# Designing an antibody Fv against DinB

An aspartate on a strand, just ahead of an acidic loop, marks the site considered here on the putative damage-inducible protein DinB from Nocardiopsaceae. The binder is an antibody Fv, numbered sequentially along each chain. All effects on binding come from computed structures and predictions, not from laboratory measurements.

Target: MTDATPGPTAPAAFSASTDPARPVGDTAPLPGPLTVDQVAPWVLGTTTADERATLTGFLDYLRWAAARKARGLTDSDSRRRLVPSDTTVAGVLRHLTLVERNWFQRVLRADPAVEDELRPLLAAVESTFTVPDHTPIAAVIADYERECARSRAAVADHALDHAADHDELGPVSLRWILVHMIEETARHAGHLDILREQTDGTTGDRDPA

Starting design: VH: QVQLQESGPGLVKPSETLSLTCTVSGFPITGNKWHWVRQAPGKGLEWLGVIYPIGKTRYNTPFTSRLTISVDTSKNQFSLKLSSVTAADTAVYYCARGEYRALEHWGQGTLVTVSS VL: EIVLTQSPDFQSVTPKEKVTITCRASQSESNYLHWYQQKPDQSPKLLIKHKKELESGIPSRFSGSGSGTDFTLTINSLEAEDAATYYCQQYRGYTMTFGQGTKLEIK

Here is the predicted structure of the unmutated complex.
């Protein structure tokens, strides 16, 4: 499979593993990040799942897809400016980290400390793409994965119909938050696909060779 | 500096509509949550409702059929209309700005008496 | 619906004493519980937000604490100017609820 990012095609990348899993298997620790072959059957296993499993499964797949487009890059390559904006691979992943924190910790959990931390972001979204100088890409990935784990814990504690209070939108349900996060993460995963291809030729959902 | 000032008639007849305006200075009316709260004489605070930046409103349950909160961006004002008033609606009415799910800035309050 | 019950409703206190006011929520809810002070003939004033954070200009003799369903406001060395009615407030979902108030008077 060498499909470019924008295609609707989901070829053989979803066919190899026998167990759907967020972490695969019961052995710990796992010897590194999951491959496409380990993740694809997990997503395909949700085709008849209930609403919660379907929404969380799609979001987890997209979280994995976004993170994997940063893996294997040097720190320098992760900060390359390959478009006229200041958008970089590291910057996109940091942005996604802060978006995760906003929706699941600030809005869903209503955490006052997170409210205080993120308040400047409500005024200037572009600052969320800024990565401090000399930040290793491995640290950016680890922060993202840690935030995603915190998000999963928050989701587990609430019903889909639970309405959180959003300062601008009013009440928003956990269901709506999950759909919005699928939209947000998918769009930025597409940006990461293009940035990664411009960096080293890697395309699609396949693991780098 | 944020300042909020309520204005409107101090006396309203039963069955008529109570109408108040809050004039906001020091803050743009857009992008903020605006609340109305009232306090009957000798009683506690009673939250009436809120208008969100996108124009959506939420009202306290007893008022859902009688209350309207609206914004006039050209005048930097928001307003309250409470229909079919009775003596039980006699109170000091406060406008307030919401932040941190609290009411950080309050107007001075205006007494509205519902009487024949 | 969340009900906030304050205790006591009224307390007569001596200057310099420590005063504790409680607020009990009918359900464990939001991380957002706030305290307001209302002096006679004045608008309410936000005193403490987020259970324990003093607003700018509020004397350090005021403090807040609590979690779950039980919250307290403490005045560690009461002064005459602290004679007022105090309200707790919670925000669940998209409704705001005040406690019934606690009136403090100075002996």
């Amino acid at each position: 499979m060498t499909d470019a990012t924008p295609g609707p095609t989901a070829p053989a990348a979803f066919s190899a593993s026998t167990d759907p899993a967020r972490p695969v298997g019961d052995t710990a620790p796992l010897p590194g990040p999951l491959t496409v072959d380990q993740v694809a059957p997990w997503v395909l296993g949700t085709t008849t799942a209930d609403e919660r499993a379907t929404l969380t499964g799609f979001l987890d797949y997209l979280r994995w897809a976004a993170a994997r487009k940063a893996r294997g890059l040097t720190d320098s390559d992760s900060r390359r400016r390959l478009v006229p904006s200041d958008t970089t691979v590291a910057g996109v992943l940091r942005h996604l980290t802060l978006v995760e924190r906003n929706w699941f910790q600030r809005v869903l959990r209503a955490d006052p400390a997170v409210e205080d931390e993120l308040r400047p972001l409500l005024a200037a979204v572009e600052s969320t793409f800024t990565v401090p100088d000399h930040t290793p890409i491995a640290a950016v990935i680890a922060d993202y994965e840690r935030e995603c784990a915190r998000s999963r814990a928050a989701v587990a504690d609430h019903a889909l119909d639970h309405a959180a209070d959003h300062d601008e939108l009013g009440p928003v349900s956990l269901r709506w938050i999950l759909v919005h996060m699928i939209e947000e993460t998918a769009r930025h995963a597409g940006h990461l696909d293009i940035l990664r291809e411009q960096t080293d030729g890697t395309t699609g959902d396949r693991d780098p060779a | 500096q944020v300042q909020l000032q309520e204005s409107g008639p101090g006396l309203v007849k039963p069955s008529e509509t109570l109408s108040l305006t809050c004039t906001v200075s020091g803050f743009p009316i857009t992008g903020n949550k605006w609340h109305w709260v009232r306090q009957a004489p000798g009683k506690g605070l009673e939250w009436l409702g809120v208008i969100y930046p996108i124009g959506k409103t939420r009202y306290n349950t007893p008022f859902t059929s009688r209350l309207t909160i609206s914004v006039d961006t050209s005048k930097n004002q928001f307003s309250l209309k409470l229909s079919s008033v009775t003596a039980a609606d006699t109170a000091v009415y406060y406008c307030a700005r919401g932040e941190y799910r609290a009411l950080e800035h309050w107007g001075q309050g205006t007494l509205v008496t519902v009487s024949s | 619906e969340i009900v906030l019950t304050q205790s006591p409703d009224f307390q007569s206190v001596t200057p310099k004493e420590k005063v504790t006011i409680t607020c009990r929520a009918s359900q464990s809810e939001s991380n957002y519980l706030h305290w307001y002070q209302q002096k006679p003939d004045q608008s309410p004033k936000l005193l403490i937000k987020h259970k324990k954070e003093l607003e700018s200009g509020i004397p350090s003799r005021f403090s807040g604490s609590g979690s779950g369903t039980d919250f307290t406001l403490t005045i560690n060395s009461l002064e005459a100017e602290d004679a007022a009615t105090y309200y707790c407030q919670q925000y669940r979902g998209y409704t705001m609820t005040f406690g019934q108030g606690t009136k403090l008077e100075i002996k």

The aspartate is the target's Asp165. In the starting model it meets heavy-chain Lys33, Tyr52 and Arg101 and light-chain Tyr91. CDR-H2 lies along the target's Asp167–Gly170 loop, while CDR-L1 covers target Ala110 and Pro112. Each mutant is built on and compared with the working design, meaning the best so far, which is initially the starting design.

## Mutant 1

Our calculations indicate that heavy-chain Pro53→Gln with light-chain Arg92→Tyr strongly disfavors complex formation. The proline, in CDR-H2, rests against target Glu168, whereas the arginine, in CDR-L3, has no stable partner. The mutant cannot be placed reliably on the target, so its contacts are unknown. Proline's ring may hold the loop in shape, but this pair does not isolate that effect.

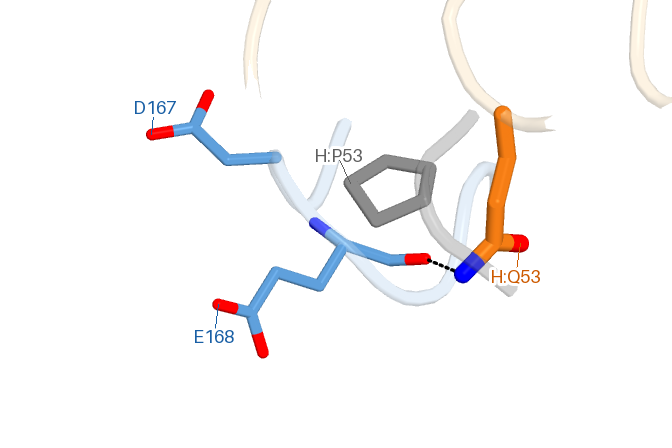
Heavy-chain Pro53→Gln beside target Asp167 and Glu168, with the old side chain gray, the new one orange and the target's residues blue. Here and below, any dashes link polar atoms that lie close in one sampled model; the description keeps to bonds found in a majority of the models.

## Mutant 2

The predicted effect of heavy-chain Ile54→Ala and Arg101→Met on binding is strongly negative. Ile54, in CDR-H2, lies against target Glu168 and Leu169. Arg101, in CDR-H3, forms a salt bridge with target Asp165 and a hydrogen bond to its backbone. No dependable binding orientation emerges for the mutant. Methionine can supply neither polar interaction, a plausible cost, though the smaller alanine may also contribute.

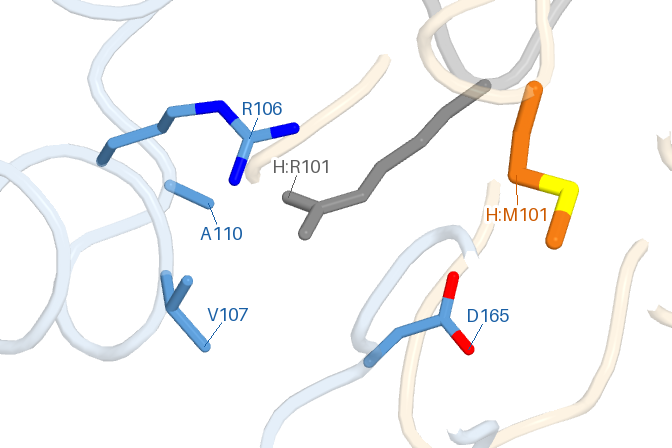
Heavy-chain Arg101→Met, overlaid on the earlier design's pose, near target Arg106, Val107, Ala110 and Asp165.

## Mutant 3

For the heavy-chain Pro53→Leu and Ile54→Arg mutant, the predicted affinity declines sharply. The original residues both touch target Glu168, with the isoleucine also reaching Leu169. An arginine might seem suited to this acidic loop, but the modelled complex is too uncertain to show any new pairing. The starting design remains the working design.

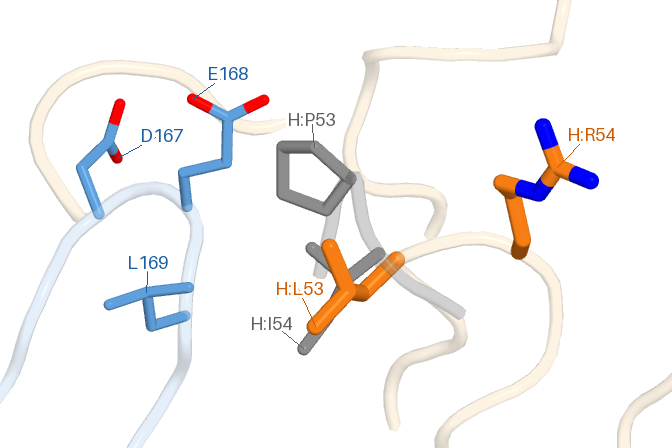
Heavy-chain Pro53→Leu and Ile54→Arg beside target Asp167, Glu168 and Leu169.

## Mutant 4

With light-chain Ser30→Tyr and Tyr94→Ser, the Fv is predicted to bind better. In CDR-L1, Ser30 has no lasting contact, while the longer tyrosine reaches target Arg109. In CDR-L3, Tyr94 lies on target Ala163 and Pro171, and serine trades that packing for a hydrogen bond to Asp165. Light-chain Asn31 loses its hydrogen bond to the backbone of target Arg109. Either new contact could account for the gain, and both substitutions enter the working design.

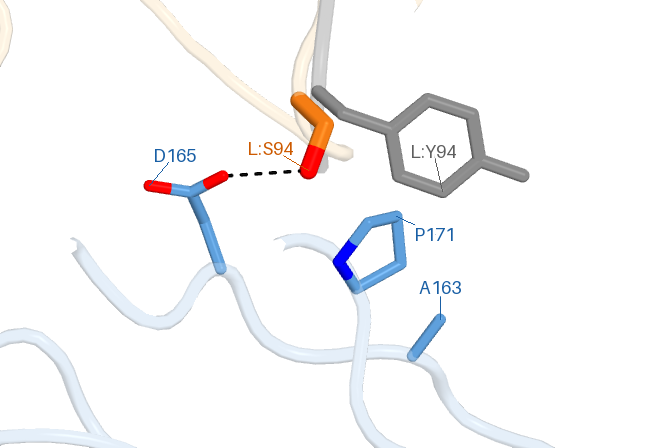
Light-chain Tyr94→Ser near target Ala163, Asp165 and Pro171.

## Mutant 5

Between the working design and a mutant carrying heavy-chain Pro53→His and Tyr100→Asp plus light-chain Ser94→Phe, the better predicted binder is the working design, by far. Tyr100, in CDR-H3, lies against target Glu115 and Arg119 and hydrogen-bonds to the latter. The aspartate instead makes a backbone hydrogen bond to target Asp167, bringing like charges together.

His53 bonds to the backbone of target Glu168, and Phe94 spreads over target Ala163 to Asp165 and Pro171. Heavy-chain Lys33 gains a salt bridge to target Glu168, but target Asp165 loses its hydrogen bonds from light-chain Ser94 and heavy-chain Tyr52. Those losses, the repulsion or the missing proline may outweigh the new contacts.

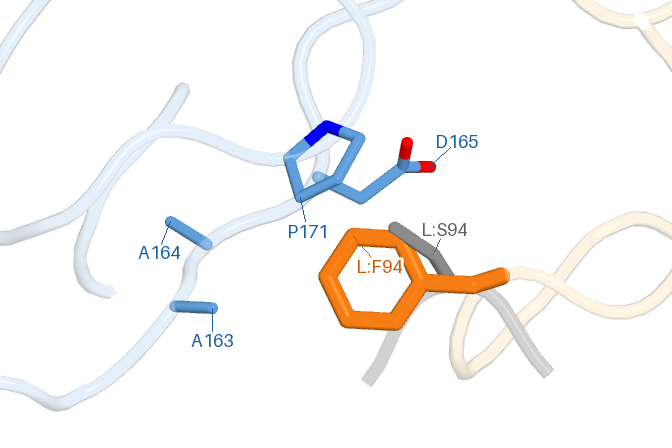
Light-chain Ser94→Phe beside target Ala163, Ala164, Asp165 and Pro171.

## Mutant 6

The mutant with heavy-chain Tyr100→Phe and light-chain Tyr32→Asn is expected to lose affinity. Phenylalanine keeps the packing against target Glu115 and Arg119 but lacks the hydrogen-bonding hydroxyl. Tyr32, in CDR-L1, covers target Ala110 and Pro112, whereas asparagine here only grazes Ala110. Heavy-chain Arg101 now touches target Ala110 and loses its salt bridge to Asp165, an indirect change that may contribute to the decline.

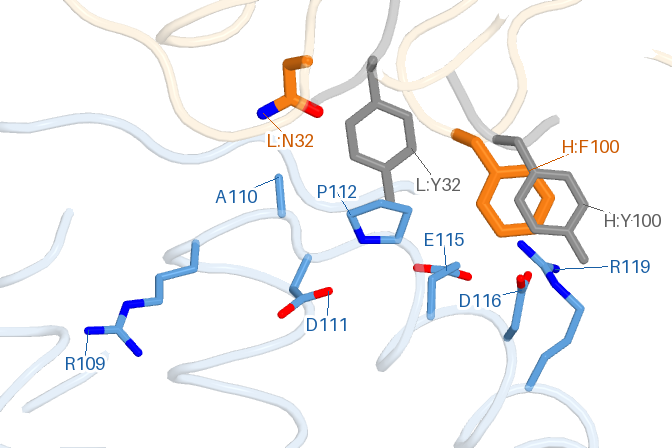
Heavy-chain Tyr100→Phe and light-chain Tyr32→Asn near target Ala110, Pro112, Glu115 and Arg119.

## Mutant 7

Calculations indicate that heavy-chain Pro53→Gln with light-chain Glu29→Val makes complex formation much less favorable. Glu29, in CDR-L1, has no persistent contact to lose, while Pro53 sits against target Glu168. The mutant finds no convincing position on the target. As in mutant 1, the accompanying substitution falls at a residue without a partner, which casts suspicion on removing the proline.

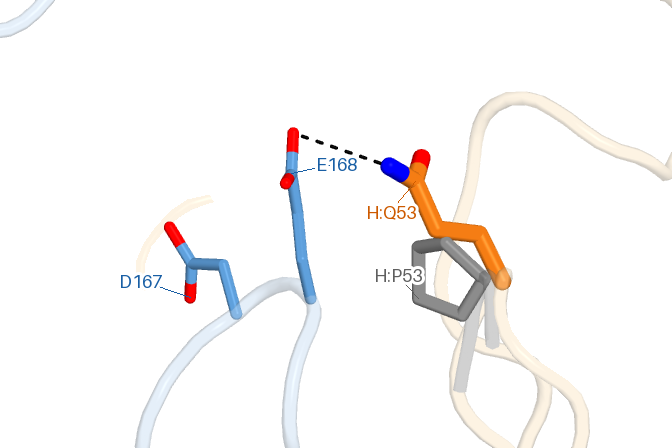
Heavy-chain Pro53→Gln next to target Asp167 and Glu168.

## Mutant 8

The computed effect of heavy-chain Lys33→Leu and Tyr100→Ile with light-chain Tyr30→Phe on binding is strongly negative. Lys33, in CDR-H1, forms salt bridges with target Asp165 and Asp167; leucine still touches Asp167 but offers no charge. Ile100 retains only packing against target Arg119, and Phe30 loses the contact with target Arg109. Removing a positive charge from this acidic patch is probably costly, although every substituted position gives something up.

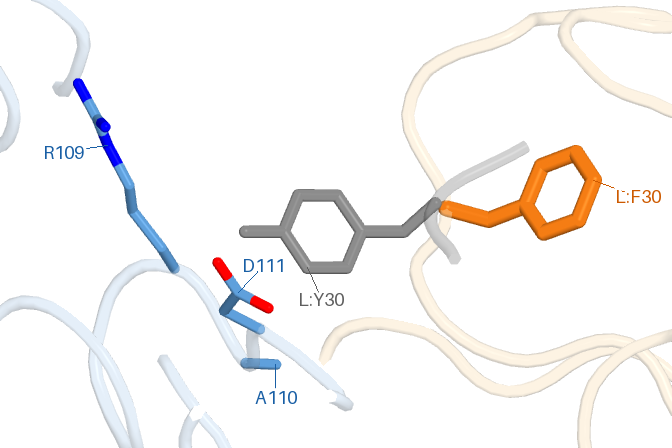
Light-chain Tyr30→Phe near target Arg109, Ala110 and Asp111.

## Mutant 9

For the mutant combining heavy-chain Pro53→Ile and Glu99→Asp with light-chain Tyr32→Asn, the modelled affinity falls steeply. In the working design, Pro53 meets target Glu168, Tyr32 meets target Ala110 and Pro112, and Glu99 in CDR-H3 has no consistent partner. The mutant's placement is too doubtful for contacts to explain the result, but it fits the earlier proline replacements.

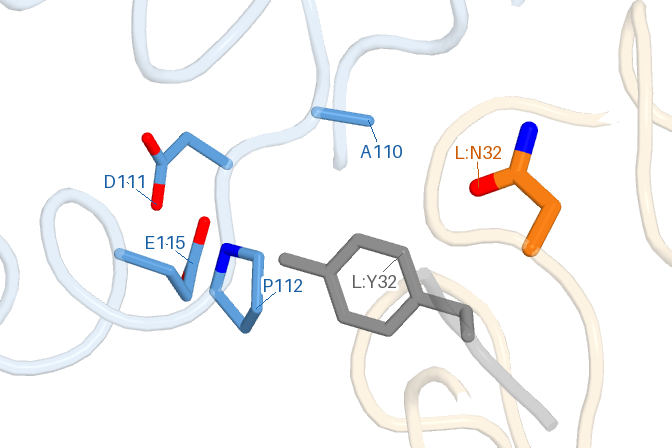
Light-chain Tyr32→Asn beside target Ala110, Asp111, Pro112 and Glu115.

## Mutant 10

With heavy-chain Lys56→Gly and Arg101→Lys plus light-chain Tyr32→Asn, the Fv is predicted to bind far worse. Lys56, in CDR-H2, hydrogen-bonds to the target backbone at Leu169 and Pro171, and glycine has no side chain to do so. Lysine at 101 keeps the charge but lacks arginine's broad guanidinium group, which may be needed to hold both the side chain and backbone of target Asp165. The Tyr32 ring also goes, and without a reliable complex these explanations remain tentative.

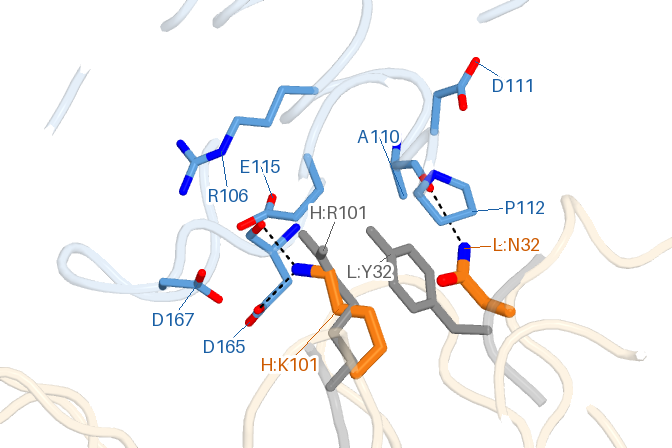
Heavy-chain Arg101→Lys and light-chain Tyr32→Asn near target Ala110, Pro112, Asp165 and Asp167.

## Mutant 11

Of the working design and the heavy-chain Pro53→Gln and Tyr100→Phe mutant, the working design is predicted to be much the better binder. The substitutions remove the proline beside target Glu168 and the hydroxyl near target Arg119, and no trustworthy arrangement results. Mutant 6 also carries Phe100 and suffers less, which again suggests the proline is the larger loss.

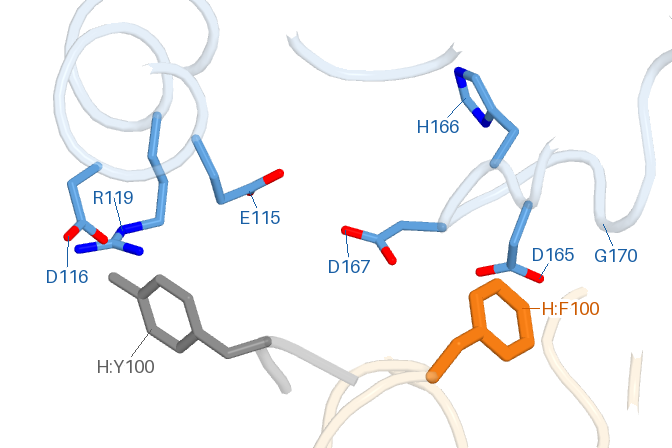
Heavy-chain Tyr100→Phe, overlaid on the earlier design's pose, with target Glu115, Arg119, Asp165 and Asp167.

## Mutant 12

The mutant with heavy-chain Lys33→Arg and Arg58→Glu plus light-chain Tyr32→Val is expected to lose affinity. Arg33 preserves the salt bridge to target Asp165 but not that to Asp167. Arg58, in CDR-H2, leans on target Pro171, which glutamate scarcely reaches. Valine merely brushes target Ala110 and leaves Pro112, and light-chain Ser94 loses its hydrogen bond to target Asp165. The cost may be spread over these losses.

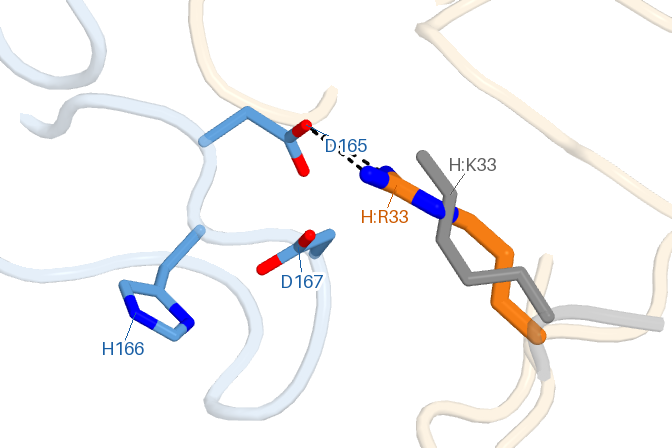
Heavy-chain Lys33→Arg beside target Asp165, His166 and Asp167.

## Mutant 13

Our calculations indicate that light-chain Tyr32→Asn and Tyr91→Thr strongly disfavor complex formation. Tyr91, in CDR-L3, lies against target Asp165 and hydrogen-bonds to it; threonine also has a hydroxyl but appears too short to reach. Asn32 makes only glancing contact with target Ala110. Target Asp165 further loses its salt bridge with heavy-chain Arg101 and its hydrogen bond with light-chain Ser94, suggesting that the network around it unravels.

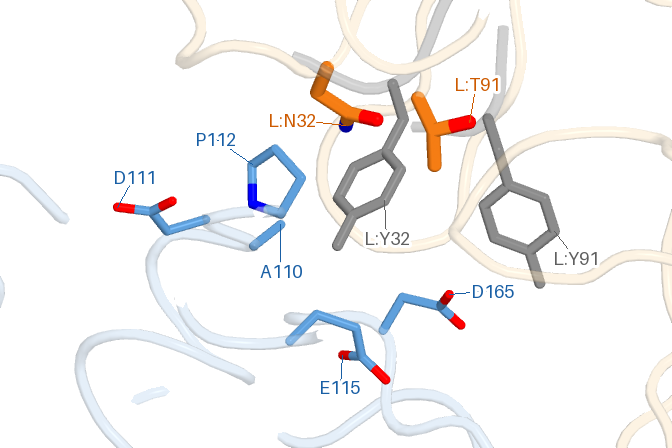
Light-chain Tyr32→Asn and Tyr91→Thr near target Ala110, Pro112 and Asp165.

## Mutant 14

The predicted effect of heavy-chain Ile54→Leu with light-chain Tyr32→Asn and Arg92→Tyr on binding is positive. Tyr92 settles against target His162, where arginine has no stable contact. Asn32 replaces ring packing with a hydrogen bond to the backbone of target Ala110. Leu54 keeps the packing and backbone hydrogen bond with target Glu168 but releases Leu169.

Elsewhere, heavy-chain Tyr52 and Lys56 gain contact with target Pro171, while the lysine loses its bond to target Leu169. Light-chain Glu53 no longer sits close to the like charge of target Asp116. Unlike in mutants 6 and 13, Asn32 coexists with the heavy-chain Arg101 salt bridge, so its value seems to depend on its surroundings. No substitution can be credited alone, and all three enter the working design.

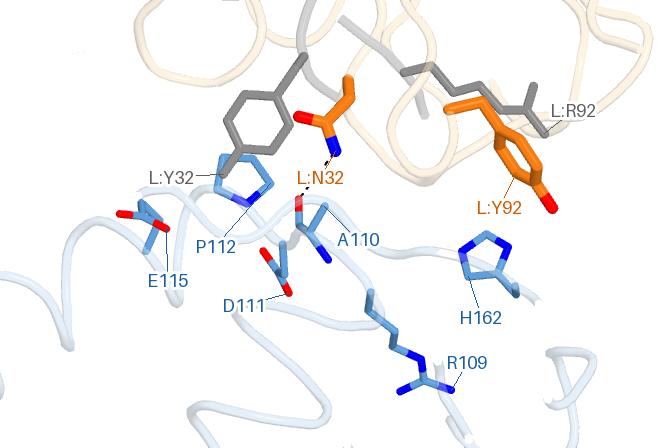
Light-chain Tyr32→Asn and Arg92→Tyr near target Ala110, Pro112 and His162.

## Mutant 15

For the heavy-chain Tyr100→Phe and light-chain Met96→Lys mutant, the predicted affinity declines. Tyr100 now touches only target Glu115, while phenylalanine reaches Arg119 too. Neither residue at light-chain 96, in CDR-L3, holds a contact with the target, so the direct contacts do not explain the decline. Light-chain Asn32 does lose its hydrogen bond to target Ala110, suggesting an indirect effect. Neither substitution is kept.

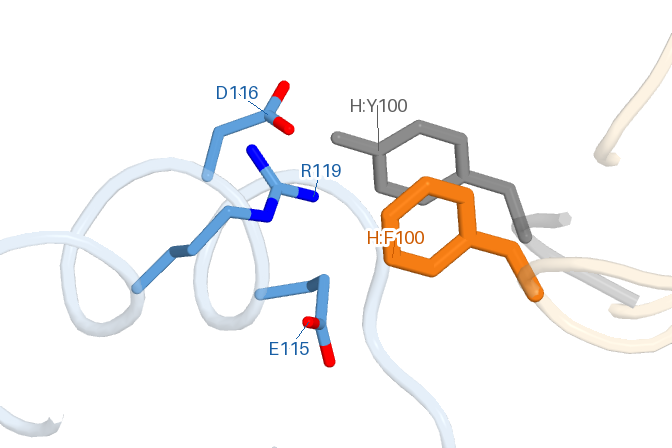
Heavy-chain Tyr100→Phe beside target Glu115, Asp116 and Arg119.

## What the target wants from a binder

The best design overall is mutant 14, carrying heavy-chain Ile54→Leu and light-chain Ser30→Tyr, Tyr32→Asn, Arg92→Tyr and Tyr94→Ser. It is predicted to bind far better than the starting design, with moderate confidence in the modelled interface.

Final design: VH: QVQLQESGPGLVKPSETLSLTCTVSGFPITGNKWHWVRQAPGKGLEWLGVIYPLGKTRYNTPFTSRLTISVDTSKNQFSLKLSSVTAADTAVYYCARGEYRALEHWGQGTLVTVSS VL: EIVLTQSPDFQSVTPKEKVTITCRASQSEYNNLHWYQQKPDQSPKLLIKHKKELESGIPSRFSGSGSGTDFTLTINSLEAEDAATYYCQQYYGSTMTFGQGTKLEIK

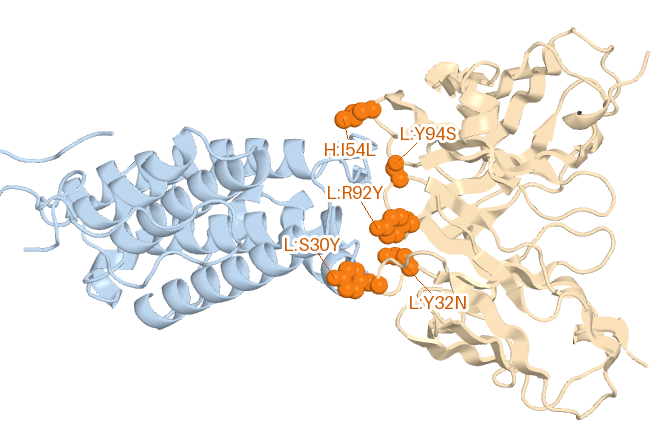
The whole final complex, with the target pale blue, the binder pale orange and side chains that differ from the start as orange spheres.

The predictions favor positive charges and hydrogen-bond donors around target Asp165: heavy-chain Arg101, heavy-chain Lys33, which also pairs with target Asp167, and tyrosines at heavy-chain 52 and light-chain 91. Along the acidic loop they favor proline at heavy-chain 53 and an aliphatic side chain at 54, with heavy-chain Lys56 and Arg58 against target Pro171.

The predicted gains come as combinations. They place tyrosines at light-chain 30 and 92 against target Arg109 and His162, and small polar residues at light-chain 32 and 94, which in the final model bond to the target backbone at Ala110 and Ala163.

The predictions argue against weakening the network around target Asp165, placing an acid beside target Asp167, or replacing heavy-chain Pro53 or Tyr100. Every mutant lacking either residue has lower predicted affinity, much lower for the proline, although neither is ever changed alone.